# Reading an antibody interface on a phage gp6-like head-tail connector protein

The target, a phage gp6-like head-tail connector protein: MSVTVERFKKAMNLDDVEEEDELIEGYLAAAEHSIKTAVGEDKLGNFYARKIVASLLDVAVIAVAGSYYTYRLSLSDAQAYPINLTSNAIIGQLRGLYDVFMEGEDE

The starting antibody Fv: VH: QVELVQSGAEVKKPGESLKISCKGSGYTFTKSLIGWVRQAPGKGLEWMGEIFPRLSDTEYSPSFQGQVTISADKSISTAYLQWSSLKASDTAMYYCARITSRSRRASYWGQGTLVTVSS VL: DIALTQPASVSGSPGQSITISCTGTSSNGRKLNYVSWYQQHPGKAPKLMIYEDSKRPSGVSNRFSGSKSGNTASLTISGLQAEDEADYYCSSTAEGSSDIVFGGGTKLTVL

Computed backbone of the complex, before any changes:
């Protein structure tokens, strides 16, 4: 994972938020897992390591984790996490790349 | 039949630029990676990097990052390898190959382009 | 960050079987992904002989077989023939990397 807590804090304008590092790490991990579940498995580690894929994944992880973080204190039965249109579009792009790369080549 | 045809041998001087080509046929060019492999005289194979032509997405081996530029023109099913300023140490045979992304194998190879850089 | 080590040379007589090894090493214990093997005759482009550790492309003789155990892959050539005399390279990637690495190559001599 290339999205660090520091990078997330910069993206979310959360400078000097010291005691939430472990919480943010959890949100980043949950976001990455959720996105990879929607896109597809990469047991060999060949797909998500590609620069263009990693760049798209990073943006989606920040968007999803940012939503988790923004609504972390919503404890009512009301809406917990809004759908993020940016992350949905990127997941679609990642899925398209996944299909092309994981279909393999003819012989 | 899948075929990769490379441009002809080159004799250059240090400091000159060069762009060599690799034209693919017999398959869907934009669905496959094209990789470049260097083989210095009497030496083994060295991976240089690759391009995914549909997106012009390049990945370089760390040893070659910043040393060469890999590009493609998908309208003519052609990949390129280019140097802005050749060095004598660039003297080698250069192969292009069709790379299968899933298993990371070079299933088809071009015939090679010999590049000689000498004063 | 993975290196592939092959013997510099091997030799055998016509009709014999020989095995070429390819061992991956890495400072952090990463495992090899799929291994491929290439044959290269002098002055010619390499030819894919084995992929995904043990599969043969169409047109490659069943005298060529591949296997992998742990981080060591093996190419075995049975019924050795004069035309098998060539350089042989393994290639792979480290787990979690798309970067291709070649072994140093093995010169096979048929006596």
């Amino acid at each position: 994972m290339s999205v660090t807590v520091e990078r997330f804090k910069k993206a979310m304008n959360l400078d000097d938020v010291e005691e939430e590092d472990e919480l943010i790490e959890g949100y980043l991990a949950a976001a990455e897992h959720s996105i990879k579940t929607a896109v597809g498995e990469d047991k060999l580690g060949n797909f998500y390591a590609r620069k263009i894929v990693a760049s798209l994944l990073d943006v989606a992880v920040i968007a999803v984790a940012g939503s988790y973080y923004t609504y972390r204190l919503s404890l009512s039965d009301a809406q917990a996490y809004p759908i993020n249109l940016t992350s949905n579009a990127i997941i679609g792009q990642l899925r398209g790349l996944y299909d092309v790369f994981m279909e393999g080549e003819d012989e | 039949q899948v075929e990769l045809v490379q441009s002809g041998a080159e004799v250059k001087k240090p400091g000159e630029s060069l762009k060599i080509s690799c034209k693919g046929s017999g398959y869907t060019f934009t669905k496959s990676l094209i990789g470049w492999v260097r083989q210095a005289p009497g030496k083994g194979l060295e991976w240089m990097g690759e391009i995914f032509p549909r997106l012009s997405d390049t990945e370089y081996s760390p040893s070659f990052q910043g040393q060469v530029t890999i590009s493609a023109d998908k309208s003519i099913s052609t990949a390129y390898l280019q140097w802005s300023s050749l060095k004598a140490s660039d003297t080698a045979m250069y192969y292009c190959a069709r790379i299968t992304s899933r298993s990371r194998r070079a299933s088809y190879w071009g015939q090679g382009t010999l590049v000689t850089v000498s004063s | 960050d993975i290196a592939l080590t092959q013997p510099a040379s091997v030799s055998g007589s016509p009709g014999q079987s020989i095995t070429i090894s390819c061992t991956g090493t890495s400072s952090n214990g990463r495992k090899l992904n799929y291994v491929s093997w290439y044959q290269q005759h002098p002055g010619k482009a390499p030819k894919l002989m084995i992929y995904e550790d043990s599969k043969r492309p169409s047109g490659v003789s069943n005298r060529f077989s591949g296997s992998k155990s742990g981080n060591t892959a093996s190419l075995t050539i049975s019924g050795l023939q004069a035309e098998d005399e060539a350089d042989y390279y393994c290639s792979s990637t480290a787990e979690g990397s798309s970067d291709i690495v070649f072994g140093g190559g093995t010169k096979l001599t048929v006596l």

HC and LC mark the antibody's heavy and light chains, and numbering is sequential along each chain. At the start, CDR-H2 meets target Arg50, Lys51, Ile52, Val100 and Phe101. CDR-H3 reaches the helix carrying target Phe101 and Glu105, while CDR-L1 rests against target Leu44 in a loop.

All structures and binding outcomes here are computed, not measured. Each round mutates the working design, the best variant so far, and is compared with it.

## Around target Arg50 and Phe101

Problem 1. What does LC S98T do in CDR-L3?

Solution. It gives a better predicted binder, which becomes the working design. Threonine adds a methyl group but, like serine, only grazes target Asn46 and Arg50. Elsewhere, HC Glu59 gains a salt bridge to target Lys51, and CDR-H3 gains packing on target Met102 and Leu44, so the benefit may be indirect.

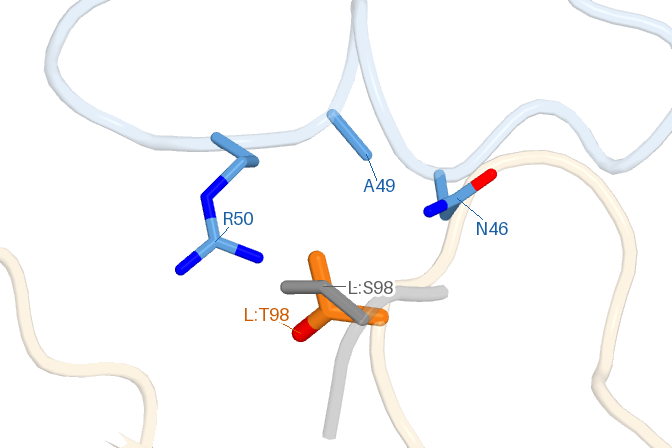
LC S98T beside target Asn46, Ala49 and Arg50, with the old side chain gray, the new orange and the target's residues blue. Only one of the repeated predictions is pictured each time, with dashes for its possible hydrogen bonds; only those that persist from model to model count as bonds in the text.

Problem 2. How do HC L33E, T58E and R98A fare together?

Solution. The variant is a poorer predicted binder. HC Glu33 forms a salt bridge with target Arg50, which leucine only brushed, but HC Glu50 loses its own, suggesting competition. HC position 58 loses its backbone hydrogen bond to target Lys51, and HC Ala98 gives up a faint contact with target Glu105.

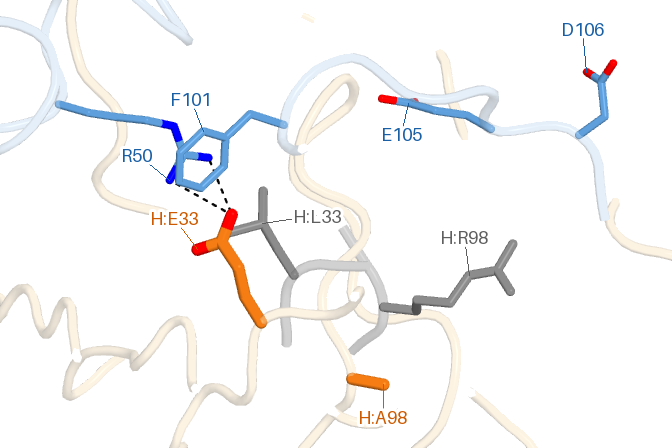
HC L33E and R98A with target Arg50, Phe101, Glu105 and Asp106.

Problem 3. What follows from HC F52V with LC T93V and T98M?

Solution. A poorer predicted binder results. HC Phe52 covers target Val100 and Phe101, whereas valine reaches only the latter. LC Met98 packs closer against target Asn46 and Arg50, and LC Val93 stays marginal. Losing the aromatic ring may outweigh the added packing.

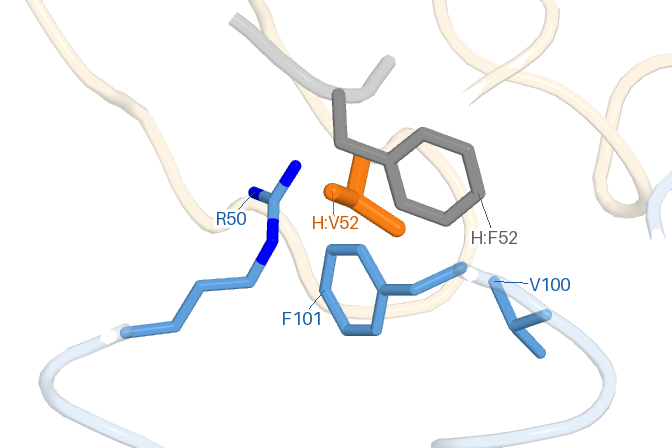
HC F52V with target Arg50, Val100 and Phe101.

Problem 4. What about HC L55R, S103I and R105A?

Solution. They make a poorer predicted binder. HC Arg55 lies against target Leu97 as leucine did, but charge may suit that hydrophobic spot badly. The two CDR-H3 mutations remove faint contacts, including those with target Glu105.

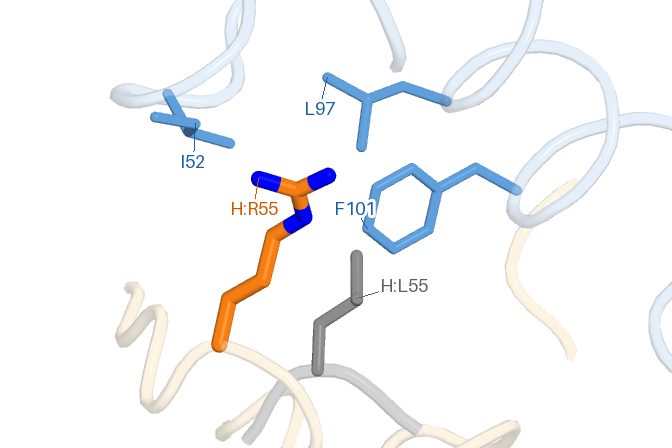
HC L55R with target Ile52, Leu97 and Phe101.

Problem 5. Where does HC T58I leave the design?

Solution. Predicted binding is about unchanged, and the working design keeps threonine. The backbone hydrogen bond to target Lys51 fades to a light touch, so that bond appears dispensable.

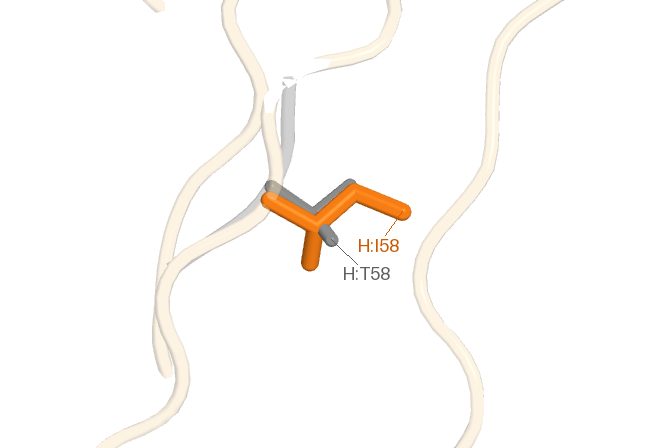
HC T58I, with no target residue near enough to draw.

## The target's Leu44 loop and C-terminal end

Problem 6. What is the effect of LC N33F, S97Y and T98D?

Solution. This is a far poorer predicted binder. LC Phe33 extends packing from target Leu44 to Lys43, LC Tyr97 remains peripheral, and LC Asp98 settles against target Asn46. Meanwhile, CDR-H2 loses contacts with target Val100 and Lys51. Two bulky rings and a new charge may disturb how the antibody sits.

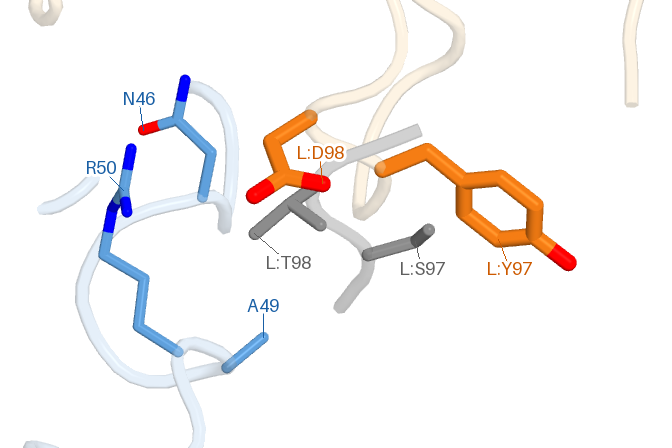
LC T98D and S97Y with target Asn46, Ala49 and Arg50.

Problem 7. How does a variant with HC D57N, R105K and S107F compare?

Solution. It is a better predicted binder, and all three mutations carry forward. HC Asn57 trades a salt bridge with target Arg50 for a hydrogen bond and stays against target Ile52. HC Lys105 packs against target Glu107, which arginine only skimmed, while HC Phe107 has no lasting contact. New CDR-H3 packing on target Asp106 may also help, but no mutation can be credited alone.

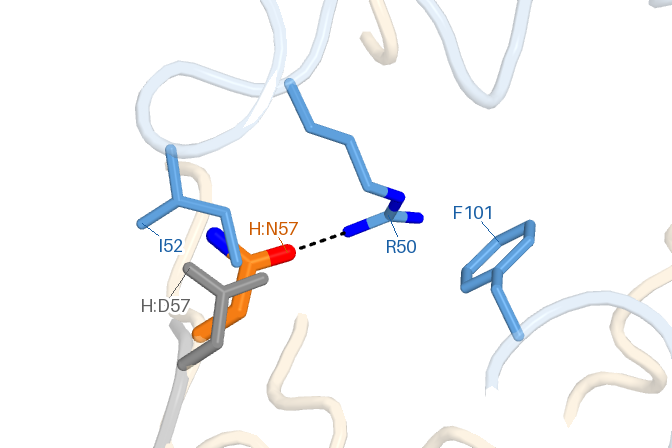
HC D57N with target Arg50, Ile52 and Phe101.

Problem 8. What does HC Y27S do in CDR-H1?

Solution. The result is a comparable predicted binder and is not kept. A faint contact with target Glu105 disappears, as do several CDR-H3 contacts with target Asp106, which suggests that these matter little.

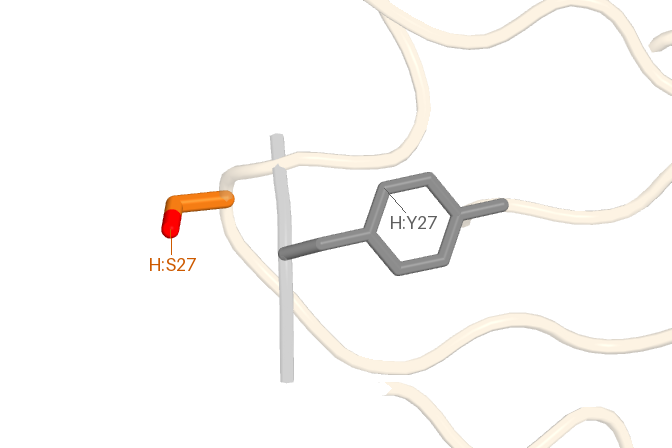
HC Y27S, with the old binder laid onto the new pose and no target residue near enough to draw.

Problem 9. What comes of HC E59A and R102K with LC G96L?

Solution. Together they yield a poorer predicted binder. HC Ala59 loses glutamate's contacts with target Arg50 and Lys51. HC Lys102 loses arginine's packing and its hydrogen bond to the target Met102 backbone, perhaps for want of the broad guanidinium group. LC Leu96 remains at the fringe. Either HC loss could explain the result.

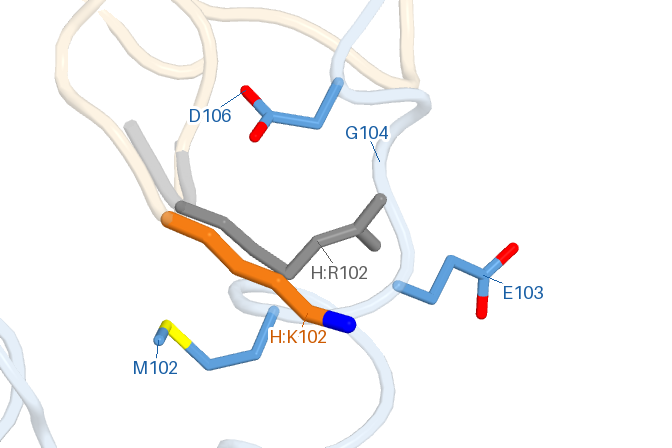
HC R102K with target Met102, Glu103, Gly104 and Asp106.

Problem 10. How do HC R104Q and K105E fare with LC N33K?

Solution. The combination is a poorer predicted binder. HC Gln104 removes a positive charge near target Arg50 but loses packing on target Leu44, while LC Lys33 adds a hydrogen bond to target Asn46. HC Glu105 loses lysine's contact with target Glu107, plausibly because the acidic tail repels it.

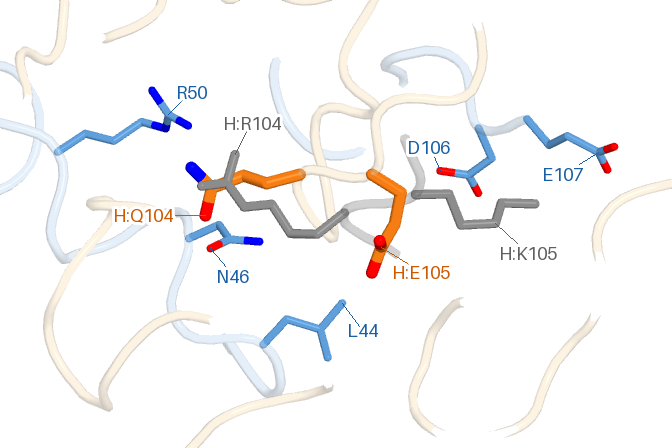
HC R104Q and K105E with target Leu44, Asn46, Arg50, Asp106 and Glu107.

Problem 11. What happens with HC S103T plus LC S97N and T98S?

Solution. They produce a poorer predicted binder. HC Thr103 lacks serine's hydrogen bonds to target Asp106, and LC Asn97 stays marginal. LC Ser98 packs against target Asn46 instead of Ala49 and Arg50. That mutation reverses round 1, so it may share the blame.

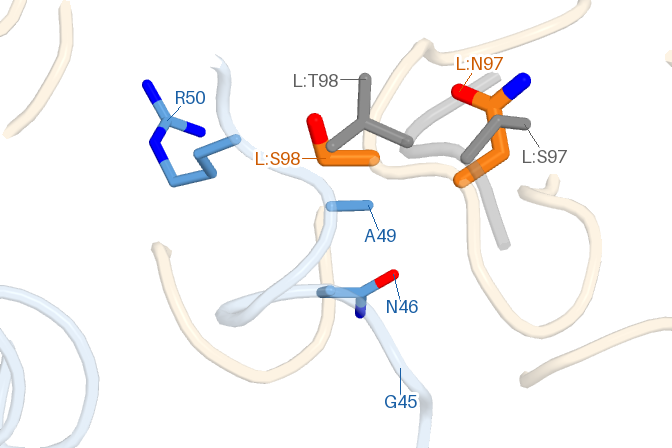
LC T98S and S97N with target Gly45, Asn46, Ala49 and Arg50.

## CDR-H1 and its neighbouring loops

Problem 12. What is the effect of HC T28Y?

Solution. Predicted binding stays about level, and threonine remains. Both side chains merely brush target Glu105, so the larger ring seems to find little to hold.

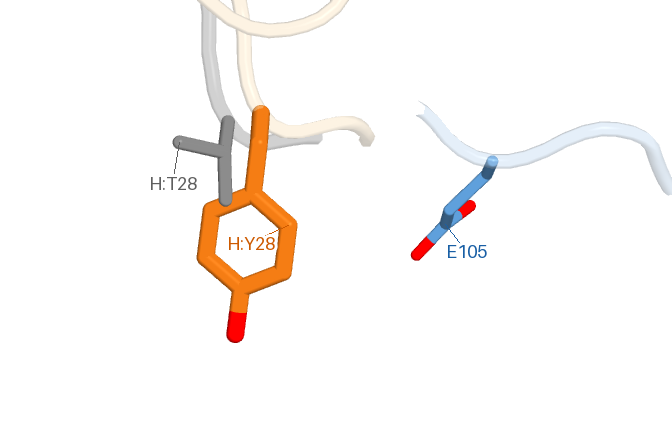
HC T28Y with target Glu105.

Problem 13. Where do HC S32F and N57D with LC N33G lead?

Solution. They lead to a better predicted binder, the new working design. HC Phe32 packs against target Gly104 and Glu107, whereas serine only grazed target Glu105. HC Asp57 restores the salt bridge to target Arg50, and LC Gly33 gives up a hydrogen bond to the target Leu44 backbone. The pose also shifts, with HC Glu59 regaining its salt bridge to target Lys51, so the credit cannot be divided.

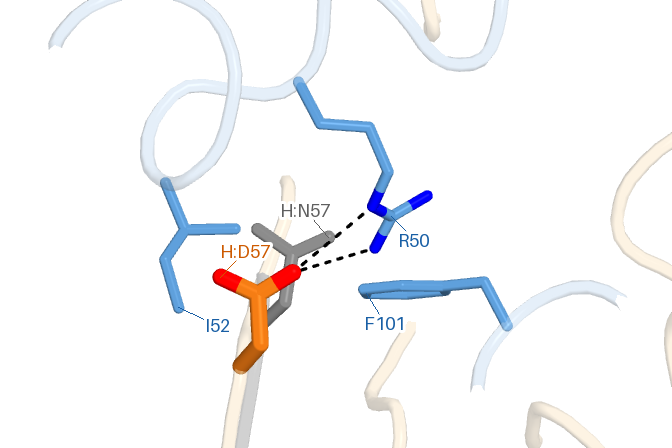
HC N57D with target Arg50, Ile52 and Phe101.

Problem 14. What follows from HC F32L, E59P and S101V?

Solution. This variant is a poorer predicted binder. HC Leu32 loses the ring's packing, and HC Pro59 loses the salt bridge and hydrogen bond to target Lys51. HC Val101 adds packing on target Phe47 but, lacking a hydroxyl, drops the hydrogen bond to the target Phe101 backbone. Any of these losses may contribute.

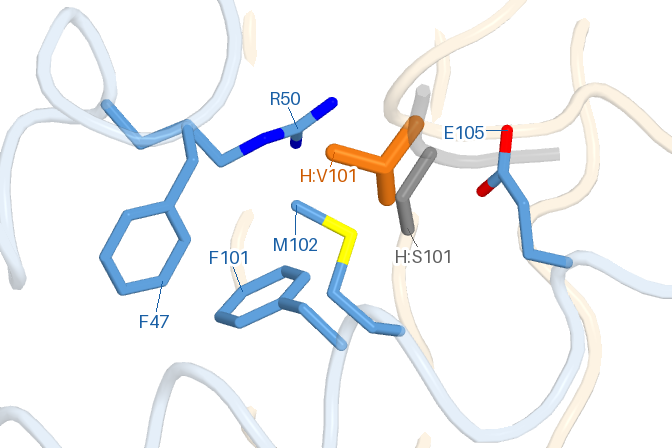
HC S101V with target Phe47, Arg50, Phe101, Met102 and Glu105.

Problem 15. How does HC F32H compare?

Solution. It is a similar predicted binder, so phenylalanine stays. Histidine preserves the packing on target Gly104 and Glu107 and adds a hydrogen bond to the latter. A flat ring of either kind seems to serve.

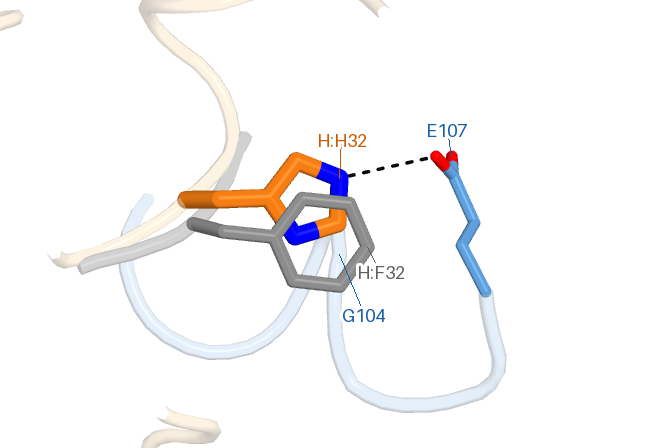
HC F32H with target Gly104 and Glu107.

## The whole interface

The best design comes from round 13 and is a far better predicted binder than the start, with a confidently modelled interface. It carries HC S32F, R105K and S107F with LC N33G and S98T, while HC position 57 is back to aspartate.

Its sequence: VH: QVELVQSGAEVKKPGESLKISCKGSGYTFTKFLIGWVRQAPGKGLEWMGEIFPRLSDTEYSPSFQGQVTISADKSISTAYLQWSSLKASDTAMYYCARITSRSRKAFYWGQGTLVTVSS VL: DIALTQPASVSGSPGQSITISCTGTSSNGRKLGYVSWYQQHPGKAPKLMIYEDSKRPSGVSNRFSGSKSGNTASLTISGLQAEDEADYYCSSTAEGSTDIVFGGGTKLTVL

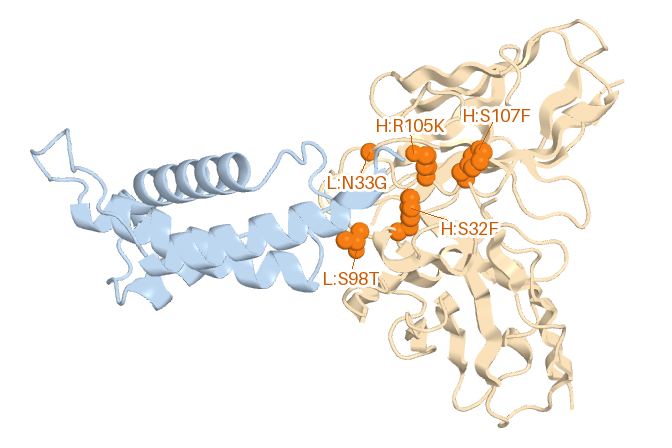
The final complex, with the target pale blue, the binder pale orange and side chains that differ from the start as orange spheres.

The predictions favor an acidic CDR-H2 facing target Arg50 and Lys51, built from HC Glu50, Asp57 and Glu59, although asparagine also serves at HC position 57. They favor aromatic HC Phe52 and nonpolar HC Leu55 on the hydrophobic patch around target Phe101, and a ring at HC position 32 against target Gly104 and Glu107.

In CDR-H3, the favored pattern is HC Ser101, Arg102 and Ser103, which hydrogen-bond to the target's C-terminal helix. At LC position 98, threonine is preferred to serine, the only gain traced to a single mutation.

The predictions disfavor crowding another acid beside target Arg50, placing one near the acidic tail, removing HC Glu59, shrinking HC Phe52, or loading the LC loops with bulky rings. These cautions are inferences, since each comes from mutations made in groups.